Designing a minibinder for a bacterial polymerase beta-like protein

The target was a bacterial DNA polymerase beta-like region, possibly a single domain of a larger protein. Its binding site combined a helix bearing exposed hydrophobic side chains with neighboring strands and loops rich in acidic residues.

Target sequence: MAEIAASIRNSVDLFLAAVKTSYPLTAAYLYGSYAKGTATPWSDIDLALILRTFLHDPYEDQVSLMRLAARIDDRIEPLPFTEDTFTPNNPLVYEIQRYGIPWHDESLASDKPRKISHV

The starting minibinder, 72 residues long: MSREERKKLRIDTLISDEGKEWLIKYLKENGYENVVIEEDDSAKTVVKKFFNQYPGTSIKSFFEIYMKDINQ

Here is the predicted structure of the unmutated complex.
């Protein structure tokens, strides 16, 4: 089922909380081997991060997010987008939108309790 | 090599002199001529120009392409 997502829950939640302190994060998606259920102990935790805007530029923001991830769980491999760049004509975005797992946690829903239903 | 050291190597390699030469060749061979490179652009500037034109480009994936090319 989704027990693989549970194995990384604490690391991802901590990371997204940290991202939110500096970046205008609006959504996150788990993709890659952890989303597919094929992950090994050596697999990266691939996360797509949807920002309202890039703070600097797509390269520098990716580098900064990688450094932040390394301080929390160095398996985390962040890839930043904006809503304008998170479009299905990018083949990776097509796969993330089709097979990725939207990550729902308290860090993305400020001031709101955890919901049972999904959106 | 640790995961952190591997990630740092990816970044450092792409912005090295060797990375710049490879990236310019890669852009030309793959039809990315819309990414305008100036002669005095640093390696980092070339990378940023590409990423600005193609946001959603992954450093990890780009480094994997680089490694395949130099190992072939």
């Amino acid at each position: 089922m989704a027990e693989i997502a549970a194995s990384i829950r604490n690391s991802v939640d901590l990371f997204l909380a940290a991202v939110k302190t500096s970046y205008p994060l609006t959504a996150a998606y788990l993709y890659g081997s952890y989303a597919k259920g094929t992950a090994t102990p050596w697999s990266d935790i691939d996360l797509a991060l949807i920002l309202r805007t890039f703070l600097h530029d797509p390269y520098e923001d990716q580098v900064s997010l990688m450094r932040l991830a390394a301080r929390i769980d160095d398996r985390i491999e962040p890839l930043p987008f904006t809503e304008d760049t998170f479009t299905p004509n990018n083949p990776l975005v097509y796969e993330i939108q089709r097979y990725g797992i939207p990550w729902h946690d308290e860090s993305l829903a400020s001031d709101k309790p955890r919901k049972i239903s999904h959106v | 090599m640790s995961r952190e050291e591997r990630k740092k190597l990816r970044i450092d390699t792409l912005i090295s002199d060797e990375g710049k030469e490879w990236l310019i060749k890669y852009l030309k061979e793959n039809g990315y001529e819309n990414v305008v490179i100036e002669e005095d652009d640093s390696a980092k500037t070339v990378v940023k120009k590409f990423f600005n034109q193609y946001p959603g480009t992954s450093i990890k994936s780009f480094f994997e392409i680089y490694m395949k090319d130099i190992n072939q």

All structures and outcomes here were computed, so every verdict on binding is a prediction rather than a measurement.

In the starting model, the binder's first helix reached the target's Asp44, Asp74 and Glu77, while its third helix gathered around the target's Tyr59. The following loop and the start of the fourth helix made backbone hydrogen bonds to the target's Gln62. Each new design was made from the best design so far. Throughout, changed residues belong to the binder, and the partners they touch belong to the target.

The first design combined I15R and K60E. Ile15 in the first helix had grazed Tyr59, while Lys60 in the fourth formed salt bridges with Asp44 and Asp46 and rested against Glu77. The pair underperformed the start in silico. Arg15 hydrogen-bonded to Tyr59 but sat near the target's Arg67, and Glu60 lost both bridges and lay beside Glu77. Repulsion between like charges may have hurt at either position.

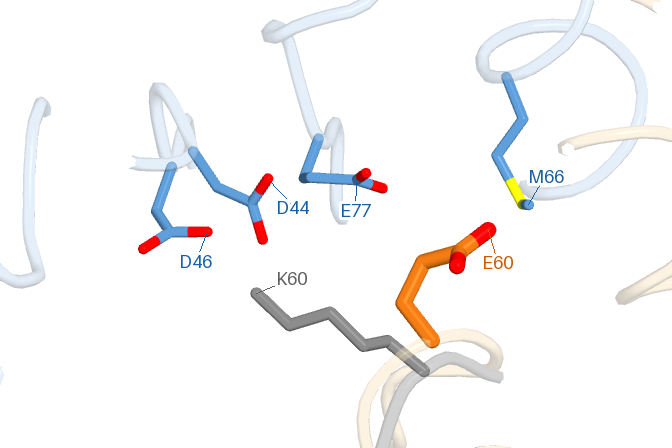
K60E near the target's Asp44, Asp46 and Glu77, with the old side chain gray, the new one orange and target residues blue. Throughout, dashed lines are the polar contacts of just the one model drawn; some don't hold up in repeat predictions, and the text doesn't count them.

Next came F51Y and M67L. Phe51 in the third helix had leaned on Pro58 and Tyr59, whereas Met67 in the fourth had no lasting target contact. This design outperformed the start in silico and became the best design so far, carrying both changes forward. Tyr51 touched Tyr59, and Leu67 stayed off the interface. The contacts did not explain the gain.

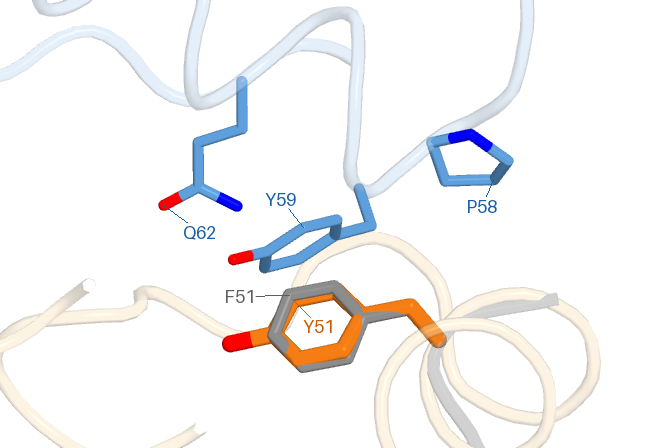
F51Y beside the target's Pro58, Tyr59 and Gln62.

K7L was then paired with K60D. Lys7 in the first helix had lain against Met66, hydrogen-bonded to the backbone of Asp74 and Ile76, and formed a salt bridge with Glu77. Lys60 had bridged Asp44 and Asp46. In silico, the result underperformed badly. Leu7 touched Met66 and Arg67 but made no polar bonds, and Asp60 sat near Glu77, probably a poor match for such an acidic patch.

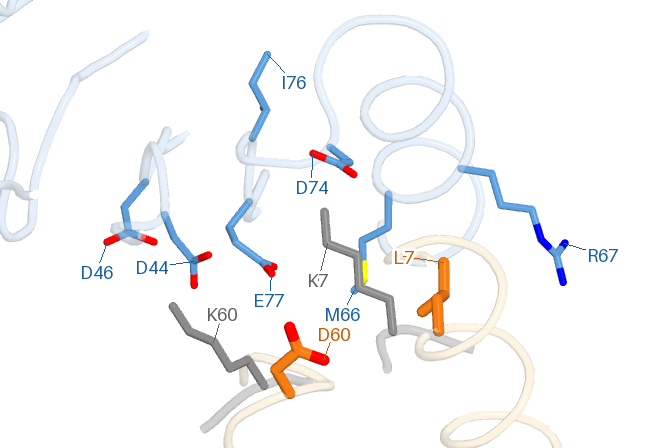
K7L and K60D with the target's Asp44, Asp46, Met66 and Glu77.

Y51K and S58R replaced the tyrosine on Tyr59 and a loop serine on Leu79. They underperformed the best design so far in silico by a wide margin. Arg58 reached Leu79 and Leu92, and Lys51 hydrogen-bonded to Gln62, but the binder's Thr57 and Ile59 lost their backbone bonds to that glutamine. The new lysine may have competed for it.

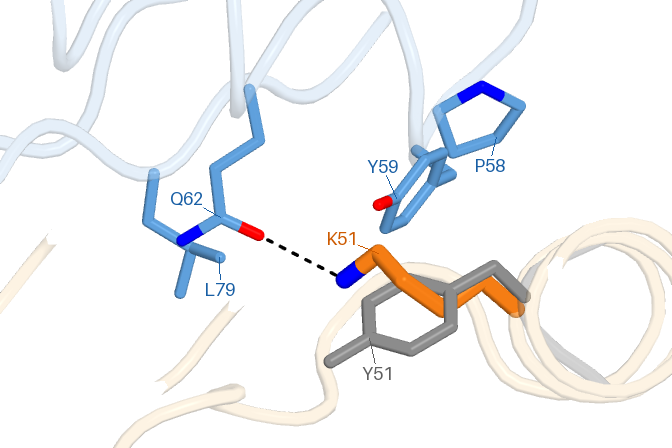
Y51K among the target's Pro58, Tyr59, Gln62 and Leu79.

K44I and Y51S altered two third-helix residues that flanked Tyr59, with Lys44 also pairing with Glu60. This design, too, underperformed heavily in silico. Ser51 still met Tyr59, but Ile44 hardly did, and the binder's Lys7, Ile11 and Lys48 lost contacts with Met66, Val63 and Asp57, respectively. Shorter side chains may have let the binder shift.

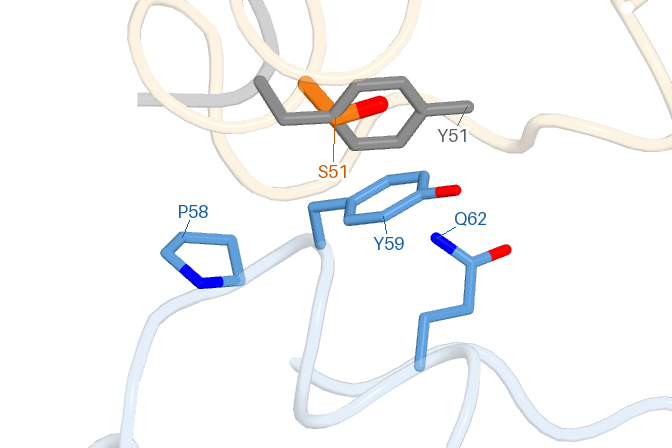
Y51S next to the target's Pro58, Tyr59 and Gln62.

Another design joined G56E to K60N. Gly56 sat in the loop, skimming Leu79, Pro80, Phe81, Asn90 and Leu92, and Lys60 held Asp44 and Asp46. The combination greatly underperformed in silico, and the binder could not be placed reliably. Adding an acid beside a largely nonpolar surface and removing a useful positive charge were both plausible causes.

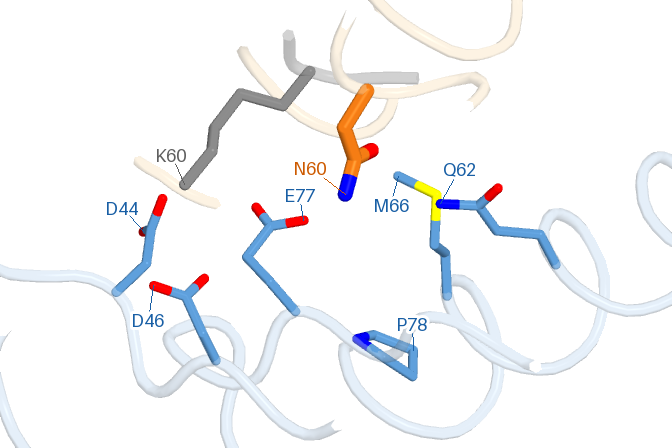
K60N with the target's Asp44, Asp46 and Glu77.

R3H and I59V followed. Arg3 in the first helix had bonded to the Trp42 backbone, paired with Asp44 and lain along Asp74 and Arg75. Ile59 in the fourth had nestled against Tyr59 and Gln62. The design underperformed sharply in silico. His3 lost both polar bonds, probably for lack of reach and charge, and Val59 traded Tyr59 for Met66. The binder's Lys7 also lost its bridge to Glu77.

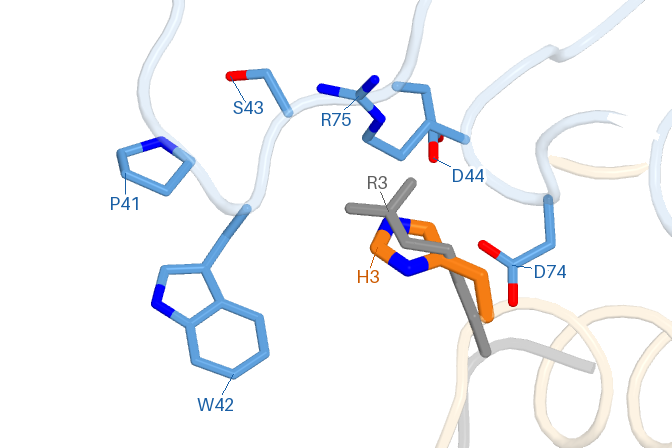
R3H near the target's Trp42, Asp44, Asp74 and Arg75.

R3K, I11V and I59V revisited those two positions and added Ile11, a first-helix residue resting on Val63 and Met66. Together they underperformed by a large margin in silico. Lys3 preserved the arginine's contacts, but Val11 lost Met66 and Val59 again swapped Tyr59 for Met66. That suggested a cost to trimming the isoleucines, though neither was tested alone.

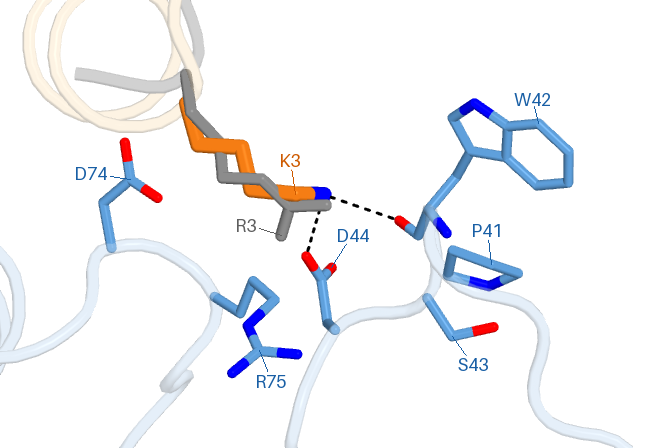
R3K beside the target's Trp42, Asp44, Asp74 and Arg75.

K7H, R10K and Y51Q changed both first-helix partners of Glu77, along with the tyrosine on Tyr59. In silico the trio severely underperformed, leaving no trustworthy model of the complex. Histidine is shorter than lysine and usually neutral, so it may have been unable to maintain the bonds at position 7.

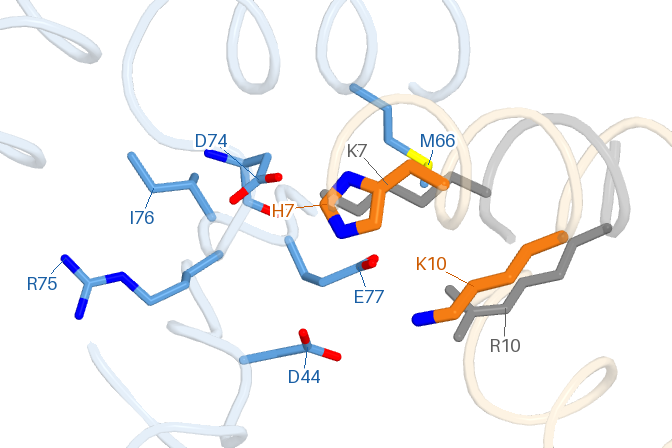
K7H and R10K with the target's Asp74, Ile76 and Glu77.

I11M came with K48R. Ile11 had covered Val63 and Met66, and Lys48 in the third helix had lain on Tyr59 while bridging Asp57 and Glu60. This design underperformed in silico. Met11 kept both partners, but Arg48 lost Glu60 and the binder's Lys7 slipped off Met66. Similar chemistry in a different shape may have disturbed the fit.

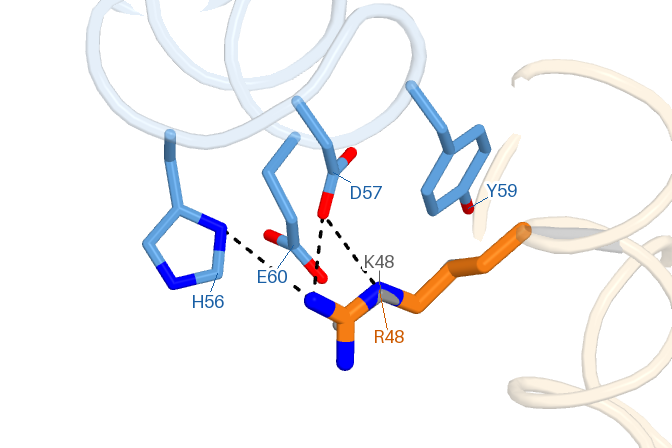
K48R near the target's Asp57, Tyr59 and Glu60.

With K7W and Y51F, the lysine spanning Met66, Asp74, Ile76 and Glu77 became tryptophan, and the tyrosine on Tyr59 reverted to phenylalanine. The pair underperformed the best design so far in silico. Phe51 regained Pro58, and Trp7 touched Met66 and hydrogen-bonded to Glu77. That probably made up only partly for the lost salt bridge and bonds to the target backbone.

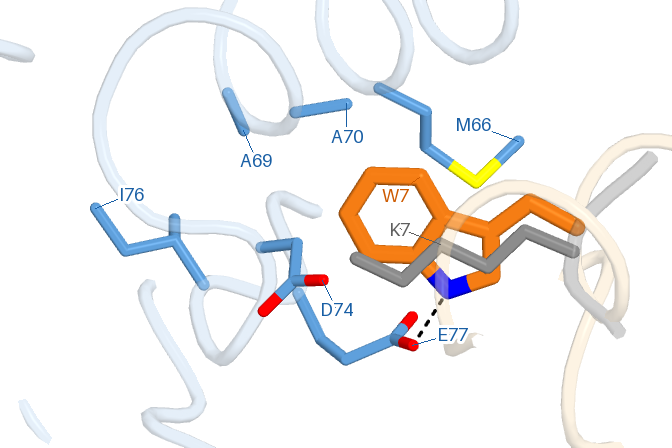
K7W among the target's Met66, Asp74, Ile76 and Glu77.

N52E and I59T replaced a third-helix asparagine that brushed Asp57 and Pro58, and the isoleucine against Tyr59 and Gln62. The design underperformed steeply in silico, and its placement was uncertain. Glu52 might have repelled the target's Asp57, while threonine would have offered less hydrophobic surface at position 59.

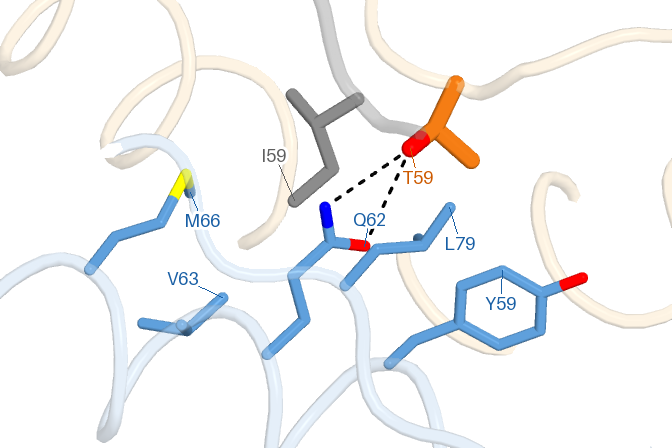
I59T with the target's Tyr59, Gln62, Val63 and Met66.

K7Y and G56K changed the lysine that held Glu77 and the nearby target backbone, plus the glycine skimming Phe81 and its neighbors. Here the in silico result was a large underperformance, again without a dependable binding arrangement. Tyrosine could not supply the lysine's charge, and the loop may have had little room for a long side chain.

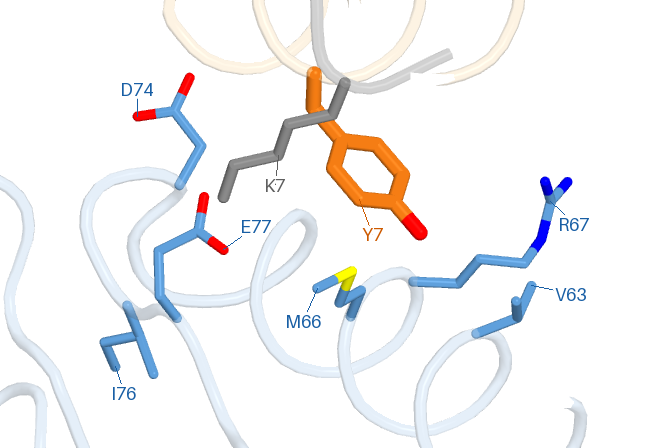
K7Y near the target's Met66, Asp74, Ile76 and Glu77.

I11M and G56E were then tried together, at the isoleucine on Val63 and Met66 and the glycine near Phe81. They underperformed badly in silico. Met11 kept its partners, Glu56 pressed against Phe81, and the binder's Arg10 replaced Lys7 on the target's Met66. A carboxylate against a nonpolar ring was a likely liability, as was losing glycine's backbone freedom.

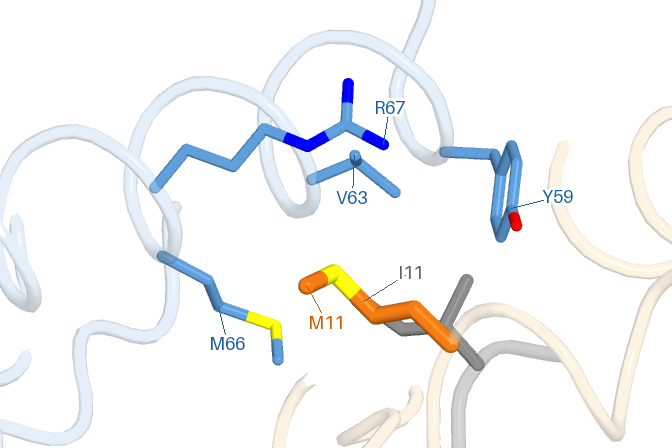
I11M beside the target's Val63 and Met66.

K7M, K48Y and Y51F exchanged the lysine paired with Glu77, the lysine paired with Asp57 and Glu60, and the tyrosine on Tyr59. In silico, this set greatly underperformed. Met7 touched only Met66 and Arg67, Tyr48 hydrogen-bonded to Glu60, and Phe51 stayed on Tyr59. Neutral contacts apparently could not replace the salt bridges.

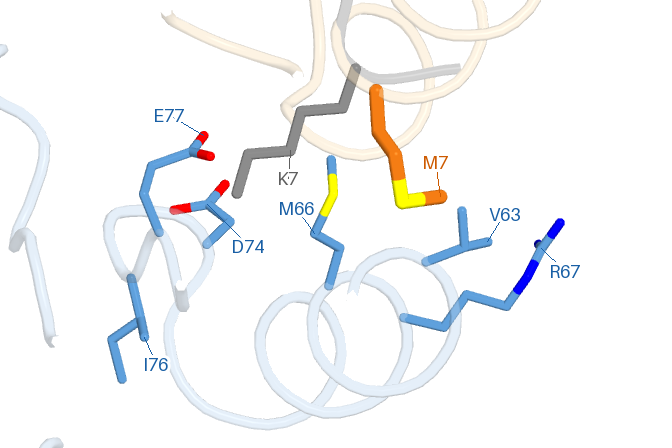
K7M with the target's Met66, Arg67 and Glu77.

K7Y, G56I and K60H altered the lysine on Glu77, the glycine by Phe81 and the lysine on Asp44 and Asp46. The design underperformed by a wide margin in silico. Its position was too uncertain to read contacts from, but removing two positive charges facing the acidic patch probably contributed.

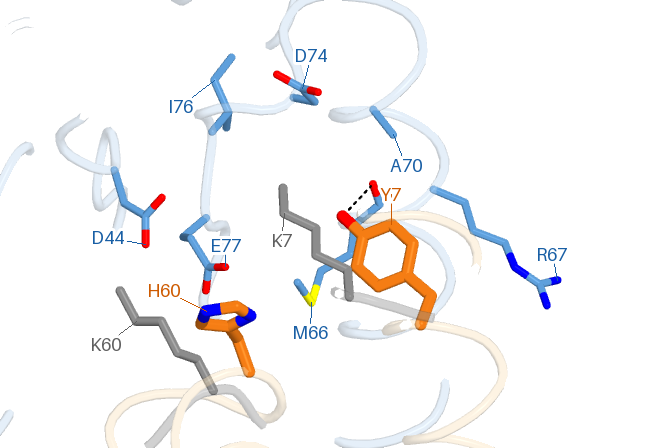
K7Y and K60H near the target's Asp44, Met66, Asp74 and Glu77.

E4K, V47Y and K48R came next. Glu4 in the first helix had just reached Asp74, Val47 in the third had rested on Tyr59, and Lys48 had bridged Asp57 and Glu60. The three heavily underperformed in silico. Lys4 gained contacts with Ala70 and Asp74, Tyr47 stayed on Tyr59, and Arg48 kept both bridges. However, the binder's Lys7 and Ile11 left Met66 and Val63, respectively, so looser packing along the first helix may have outweighed the gains.

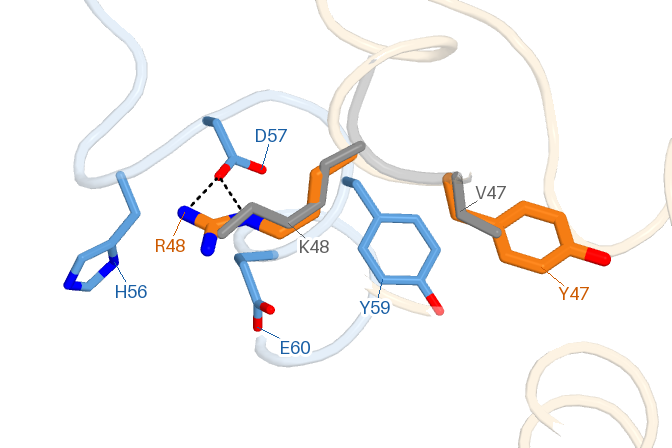
K48R and V47Y beside the target's Asp57, Tyr59 and Glu60.

I59V and K60A shortened adjacent residues, one against Tyr59 and Gln62, the other paired with Asp44 and Asp46. This design underperformed sharply in silico. Val59 once more touched Met66 in place of Tyr59, and Ala60 merely grazed Glu77. Lost packing and lost charge pairing could each have mattered.

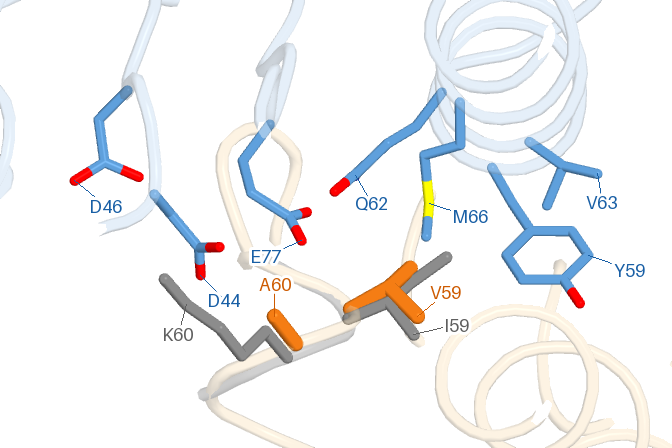
I59V and K60A with the target's Asp44, Asp46, Tyr59 and Gln62.

I15T, Y51F and K60R changed the isoleucine at the edge of Tyr59, the tyrosine against it, and the lysine bridging Asp44 and Asp46. The combination outperformed the best design so far in silico, and all three changes were kept. Thr15 remained marginal, Phe51 touched Pro58 and Tyr59, and Arg60 held both bridges. Arginine's broad charged group may have suited the paired aspartates, but no single change could be credited.

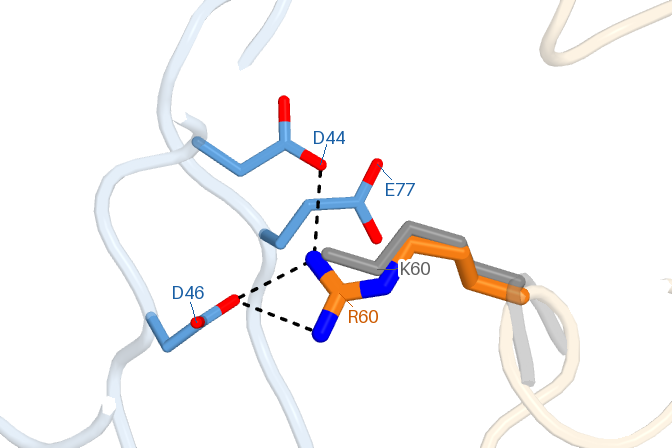
K60R near the target's Asp44, Asp46 and Glu77.

That design was the best overall. It far outperformed the start in silico, with a confidently predicted interface, and differed from it only by I15T, K60R and M67L, since position 51 had returned to phenylalanine.

Final sequence: MSREERKKLRIDTLTSDEGKEWLIKYLKENGYENVVIEEDDSAKTVVKKFFNQYPGTSIRSFFEIYLKDINQ

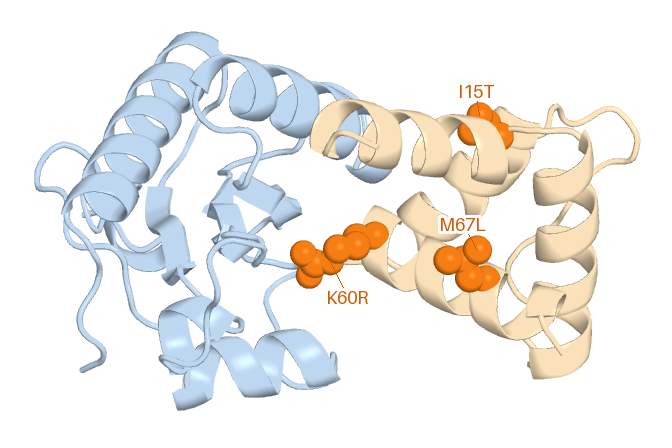
The final complex, with the target pale blue, the binder pale orange and the side chains changed from the start as orange spheres.

For this target, the predictions favored long, positively charged side chains around a hydrophobic center. On the binder, that meant Arg3 for the target's Asp44, Lys7 and Arg10 for Glu77, Lys44 for Glu60, Lys48 for Asp57 and Glu60, and arginine or lysine at position 60 for Asp44 and Asp46. Lysine seemed especially apt at position 7, where its stem lay on Met66 and its tip reached the target backbone.

In the center, they favored the binder's Val47, Ile59 and an aromatic ring at position 51 around the target's Tyr59, with Ile11 on Val63. The preferred loop kept Gly56, set Pro55 against Phe54, Pro58 and Thr85, and rested Ser58 on Leu79, while the backbones of Thr57 and Ile59 bonded to Gln62.

Because changes always came in groups, the lessons for single positions remain inferences. The predictions argued against neutral or acidic residues at binder positions 7 and 60, smaller side chains at 11 and 59, nonaromatic polar residues at 51, and bulky replacements for the glycine at 56.